Biochemist: How does a binder grip a site that mixes exposed hydrocarbon, loop backbone and charged side chains? Here it is a loop and helix on a nucleotidyltransferase domain-containing protein from Ectothiorhodospiraceae.

The target is: MDHEHLLQRLQAVLGEHRDAVACAYLFGSRARGQGRPVSDVDVAVLFRQPQGRELLGPGVSLRADMEESLGLEVDLIDLQAAPVDLVHRVLRDGVLLMDAAPEQRIAFEVDARNRYFDLLPYLQEYRKGTPA

The starting 73-residue minibinder is: MSLTEEFKELLEEDEEAAREVMKGYVDAYYDLEDRVEEHPEKFDKKEAMIELAILFGIRYEFVKIYKKYERSQ

Computed backbone of the complex, before any changes:
């Protein structure tokens, strides 16, 4: 499956889930154009609501639908639950697949940048302490 | 007969019973995850992660089957 068809299929499935999905990104090797035909597809999703423990919750359902459509394994990351450094990398390098809630997406991106920026003083503090 | 073939047969016979089977795996997963998080010293971390992966994997295979069934309704 070529890259353009991969994107089209992901976007179609995301469109079917627009009531649960605020925005989504393709990331990893396929976002860089380096994915092998049989490689996992890395997708990061910002859901409109936090994921619960439901049997057929939006995260499990979306992942299953993407895998059915693509015939490939999908590694789906919930951005609300992801570590700060992973979120930063997704926002830096990822390709926006869908943006169903622009205000929520922008607020999330600002907050993620601020959370990542808050890590920098701790890195600076460690460096000062090492020479001492 | 494989576990997934048994699930497919149950689903065709009694959808609510099939949903209860899937819920059992969800409950088992979160019960284990909660106990490991609450008392990490009581668990071998590698063995716990393997069991969590198995419980999720079985439920996820059933979810895929269930979603195909649901589309056919």
């Amino acid at each position: 499956m070529d890259h353009e068809h991969l994107l089209q299929r992901l976007q179609a499935v995301l469109g079917e889930h627009r009531d649960a999905v605020a925005c989504a990104y393709l990331f990893g090797s396929r976002a860089r154009g380096q994915g092998r035909p049989v490689s996992d597809v890395d997708v990061a999703v910002l859901f409109r609501q936090p994921q619960g423990r439901e049997l057929l919750g939006p995260g499990v359902s979306l992942r299953a639908d993407m895998e059915e459509s693509l015939g490939l394994e999908v590694d789906l990351i919930d951005l609300q639950a992801a570590p700060v450094d992973l979120v930063h990398r997704v926002l830096r390098d990822g390709v926006l697949l869908m943006d169903a809630a622009p205000e929520q997406r922008i607020a999330f991106e600002v907050d993620a940048r601020n959370r990542y920026f808050d890590l920098l003083p701790y890195l600076q503090e460690y460096r000062k302490g090492t020479p001492a | 007969m494989s576990l997934t073939e048994e699930f497919k047969e149950l689903l065709e016979e009694d959808e609510e019973a099939a949903r209860e089977v899937m819920k059992g795996y969800v409950d088992a997963y979160y019960d284990l995850e909660d106990r490991v998080e609450e008392h990490p010293e009581k668990f071998d971390k590698k063995e716990a992660m393997i069991e969590l992966a198995i419980l999720f994997g079985i439920r996820y295979e059933f979810v895929k089957i269930y979603k195909k069934y649901e589309r056919s309704q």

Structural biologist: The binder's second helix meets the loop, while its third spans both loop and helix. All structures here are computed, so every effect on binding is a prediction, not a measurement.

Biochemist: Binder Arg59, on the third helix, hydrogen-bonds to the backbone of target Leu55. What does R59K do?

Structural biologist: Predicted affinity falls sharply, and no reliable binding mode emerges. Lysine keeps the charge, so arginine's reach or hydrogen-bonding geometry probably matters.

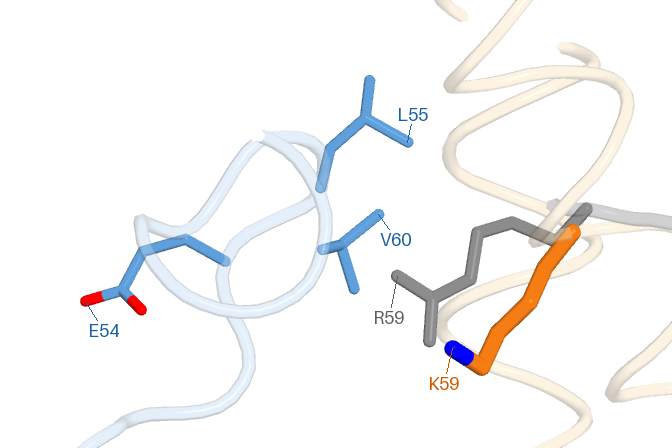
R59K overlaid on the template's pose near target Glu54, Leu55 and Val60, with the old side chain gray, the new orange and target residues blue. These views use one predicted model apiece and draw its polar contacts as dashes; some don't hold up in repeat predictions, and the text doesn't count them.

Biochemist: And V26H, where the second helix rests against target Leu55?

Structural biologist: The predicted effect is neutral. Histidine keeps that contact, touches target Glu54 and hydrogen-bonds to target Arg53's backbone. The cost of desolvating it may offset those gains. Valine stays.

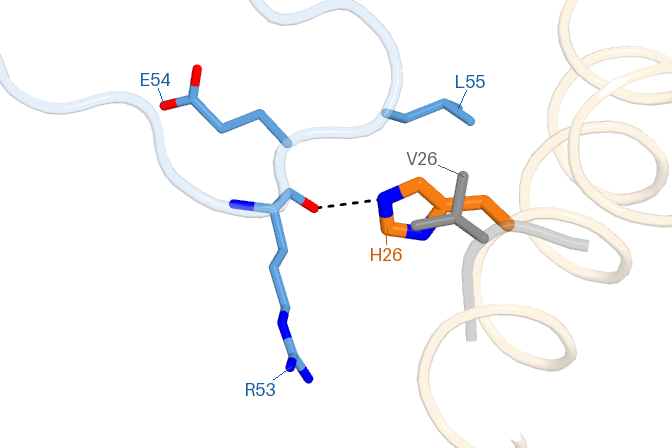
V26H beside target Arg53, Glu54 and Leu55.

Biochemist: Binder Arg71 forms a salt bridge from the third helix to target Asp65. What about R71A?

Structural biologist: Predicted affinity falls. Alanine makes no lasting contact, suggesting that the charge pair contributes.

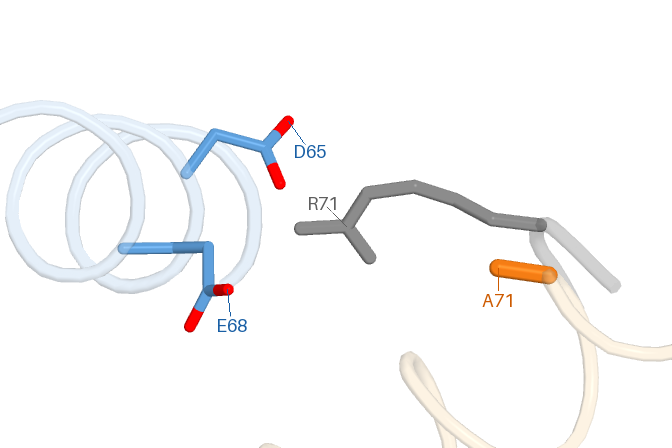
R71A near target Asp65 and Glu68.

Biochemist: On the same helix, Lys64 only grazes target Ala64 and Glu67. How does K64Q fare?

Structural biologist: The predicted effect is strongly negative, with no dependable placement of the binder. Such sparse contacts don't explain that, though losing positive charge near an acidic patch might.

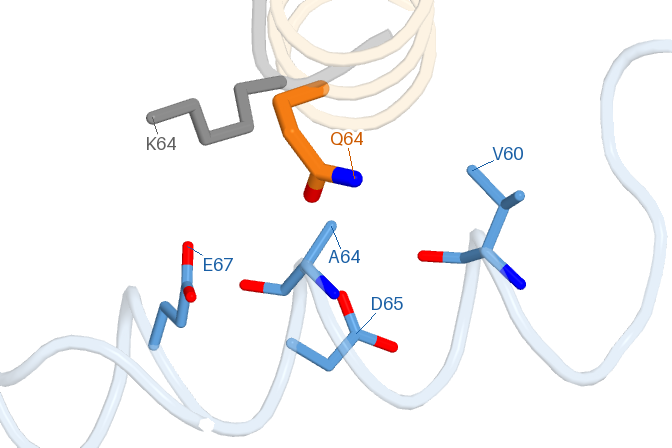
K64Q superimposed on the template's pose near target Ala64, Asp65 and Glu67.

Biochemist: What of Y30M, replacing a second-helix ring that lies against target Arg53?

Structural biologist: Predicted affinity falls steeply, and the complex becomes uncertain. An aromatic face may support arginine's flat guanidinium group better than flexible methionine can.

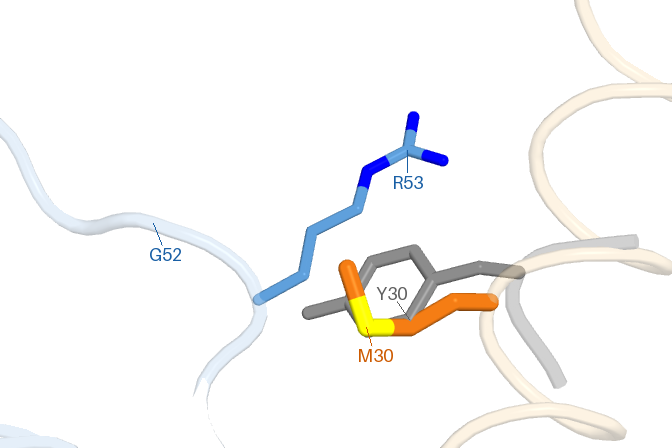
Y30M placed on the template's pose beside target Gly52 and Arg53.

Biochemist: Binder Lys68, on the third helix, pairs with target Glu68. What happens with K68R?

Structural biologist: Predicted affinity rises, and this design becomes the template, the base for further mutations. The salt bridge persists with no new partners; perhaps guanidinium meets the carboxylate with better geometry.

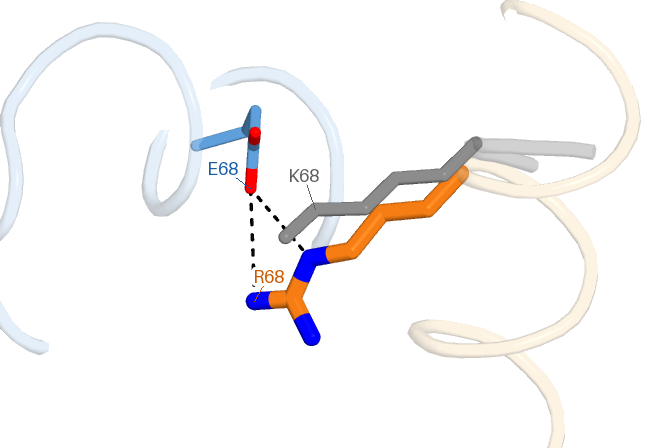
K68R opposite target Glu68.

Biochemist: On that template, what does R71F do at the bridge to target Asp65?

Structural biologist: It has a large negative predicted effect, leaving no convincing docked arrangement. Like alanine, phenylalanine removes the charge, and its bulk may suit this acidic surface even less.

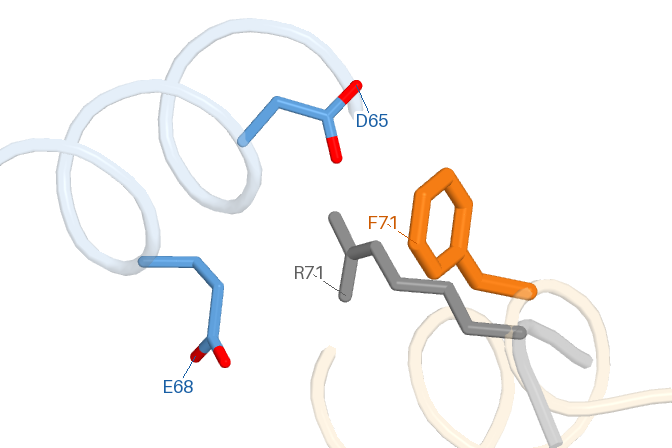
R71F overlaid on the template's pose near target Asp65 and Glu68.

Biochemist: And R68N, changing the new partner of target Glu68?

Structural biologist: Predicted affinity falls a long way. Asparagine hardly reaches the glutamate and, being short and neutral, presumably cannot replace the salt bridge. Arginine stays.

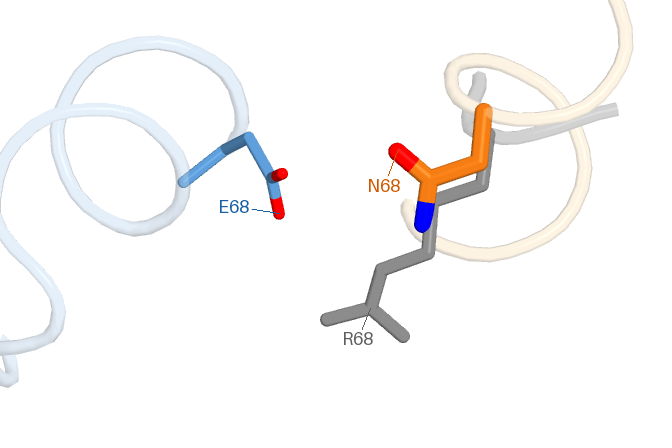
R68N opposite target Glu68.

Biochemist: Binder Tyr60, on the third helix, contacts target Val60, Arg63, Ala64 and Glu67, hydrogen-bonding to that glutamate and the alanine's backbone. What follows from Y60L?

Structural biologist: The predicted effect is positive, so leucine joins the template. It touches only target Arg63 and Ala64, without hydrogen bonds. Binder Phe56 now reaches target Arg63, and binder Lys64 replaces Lys67 against target Ala64, although binder Glu61 approaches the like-charged target Glu67. A smaller hydrophobe may let the helices settle together better.

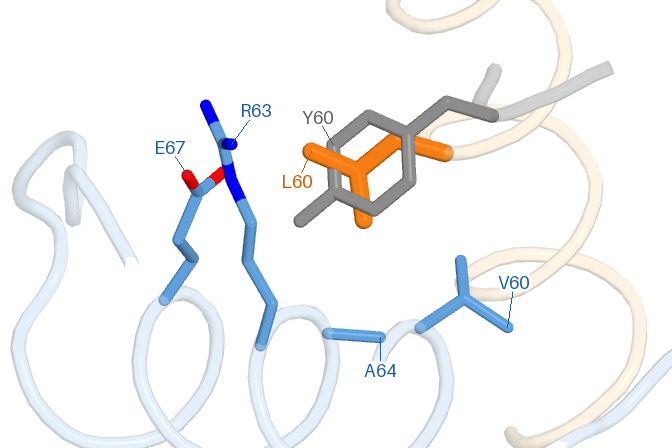
Y60L among target Val60, Arg63, Ala64 and Glu67.

Biochemist: Binder Val26 still touches target Leu55. How does V26H behave in this setting?

Structural biologist: Predicted affinity is again essentially unchanged, so valine remains. Histidine bonds to target Arg53's backbone, but binder Arg59 loses its backbone bonds to the loop, possibly an even trade.

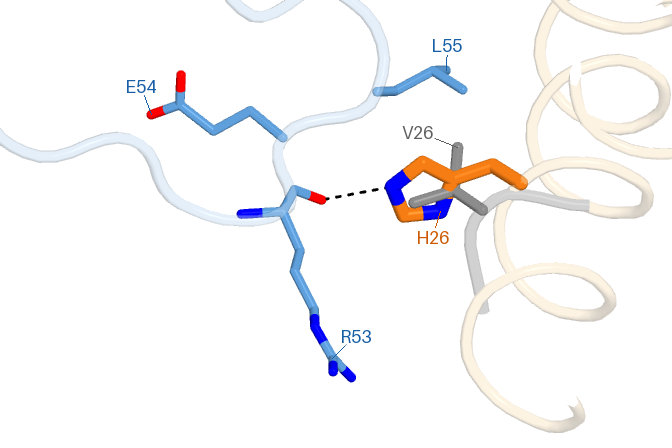
V26H near target Arg53, Glu54 and Leu55.

Biochemist: In the template, Arg59 bonds to the backbone of target Glu54 and Leu55 and leans on target Val60. What about R59V?

Structural biologist: The predicted effect is heavily negative. Valine holds no persistent contact, and binder Phe56 loses target Val60. Valine seems too short, and its side chain cannot hydrogen-bond.

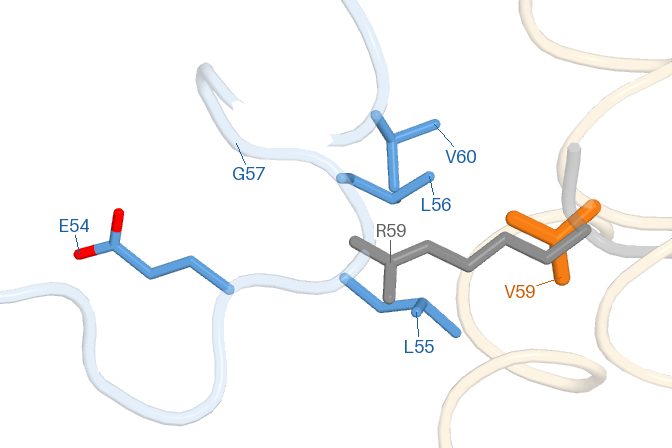
R59V facing target Glu54, Leu55, Leu56 and Val60.

Biochemist: And R59I, replacing the same loop-binding arginine?

Structural biologist: Here too, predicted affinity falls sharply. Isoleucine only brushes target Leu55 and Leu56, while neighboring contacts rearrange. Branched hydrocarbon alone apparently cannot secure the loop.

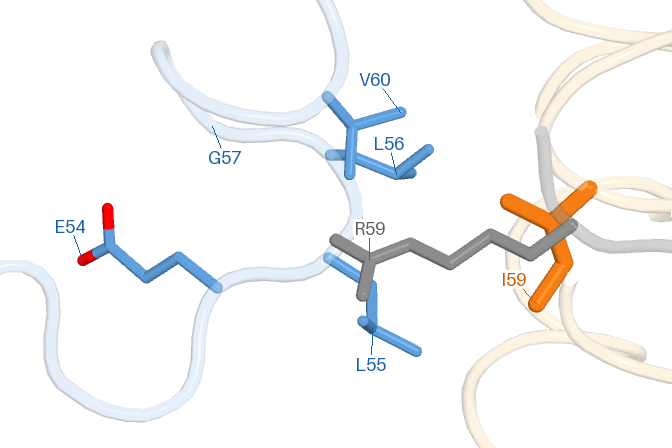
R59I facing target Glu54, Leu55, Leu56 and Val60.

Biochemist: Binder Met22, on the second helix, sits against target Leu55. What does M22W bring?

Structural biologist: No appreciable predicted change, so methionine stays. Tryptophan covers target Leu55 and Leu56, but binder Arg19 loses its contact with the former and binder Arg59 its bond to it, perhaps cancelling the benefit.

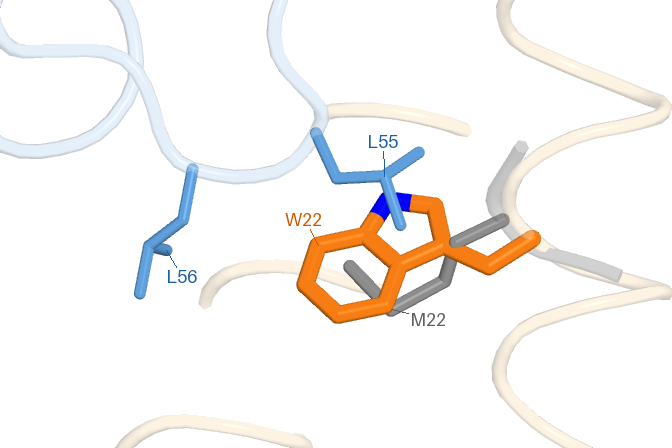
M22W beside target Leu55 and Leu56.

Biochemist: What about R59Y, at the arginine that holds the loop backbone and touches target Val60?

Structural biologist: Predicted affinity rises, and tyrosine enters the template. It lies against target Leu55 and Val60 and hydrogen-bonds to target Leu56's backbone. Binder Met22 shifts to target Leu56, and binder Val26 leaves target Leu55. This position seems to favor a long side chain with a flat, hydrogen-bonding end, which arginine and tyrosine offer but lysine, valine and isoleucine lack.

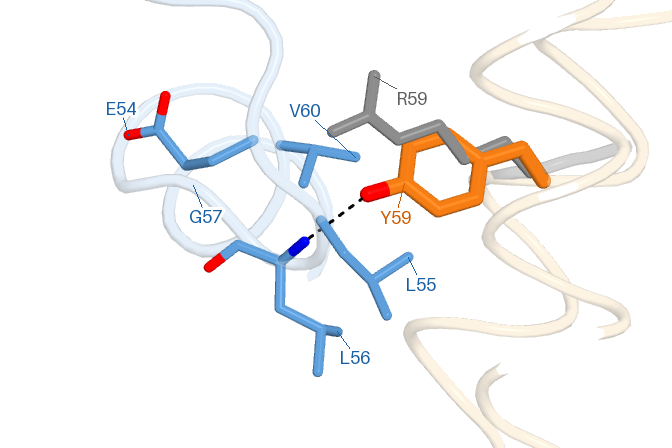
R59Y facing target Glu54, Leu55, Leu56 and Val60.

Biochemist: Binder Glu33, on the second helix, just skims target Arg53. How does E33G do?

Structural biologist: Predicted affinity holds about level, and the template keeps glutamate. Glycine makes no stable contact, so this position probably contributes little.

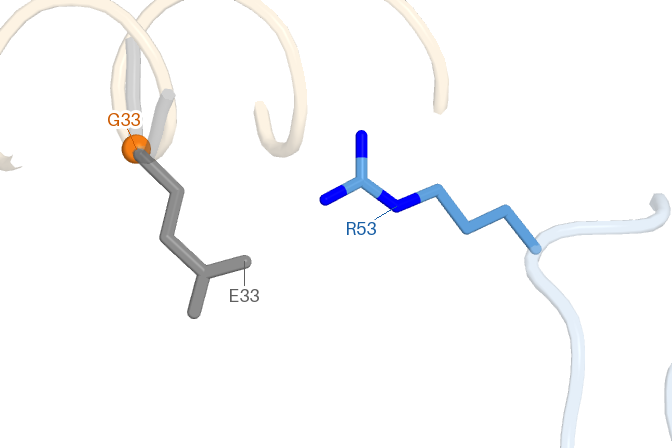
E33G near target Arg53.

Biochemist: Binder Lys64 now touches target Ala64, Glu67 and Glu68, forming a salt bridge with Glu67. And K64R?

Structural biologist: The predicted effect is negative. Arginine still touches target Ala64 but moves the bridge to target Glu68, already paired with binder Arg68. Taken with the glutamine result, this suggests that both the charge and its placement matter.

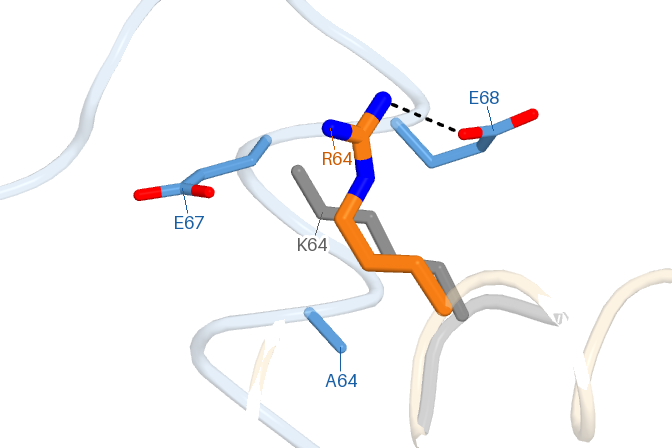
K64R near target Ala64, Glu67 and Glu68.

Biochemist: Which design comes out best overall?

Structural biologist: The one carrying R59Y+Y60L+K68R. Its predicted affinity is far above the start's, and its interface is modelled with confidence.

Its sequence is: MSLTEEFKELLEEDEEAAREVMKGYVDAYYDLEDRVEEHPEKFDKKEAMIELAILFGIYLEFVKIYKRYERSQ

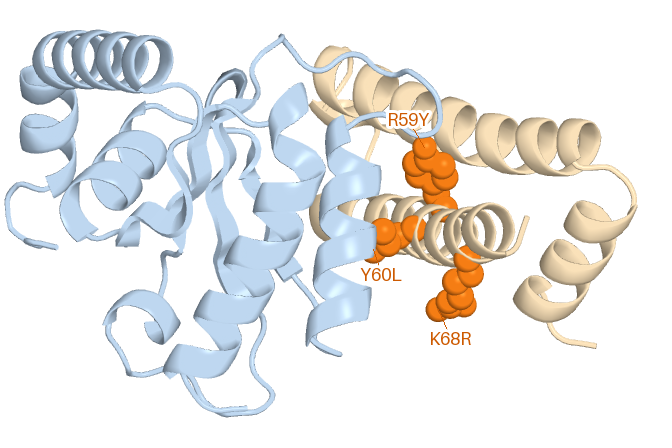
The final complex, with the target pale blue, the binder pale orange and the side chains of R59Y+Y60L+K68R as orange spheres.

Biochemist: So what does this target want from a binder?

Structural biologist: At the loop, the predictions favor binder Tyr59, which combines packing with a backbone hydrogen bond. Around it, binder Arg19, Met22, Phe56, Val63 and Tyr66 cover target Leu55, Leu56 and Val60, though most of those binder positions are untested. Target Arg53 is met by the binder's aromatic Tyr30 and acidic Asp34.

Along the target helix, they favor a compact hydrophobe, binder Leu60, beside well-placed positive charges: binder Lys64 for target Glu67, binder Arg68 for target Glu68, and binder Lys67 and Arg71 for target Asp65.

They argue against neutralizing binder positions 64, 68 or 71, and against arginine at 64, methionine at 30, or lysine, valine or isoleucine at 59. Extra contacts from positions 22 and 26 bring no predicted gain.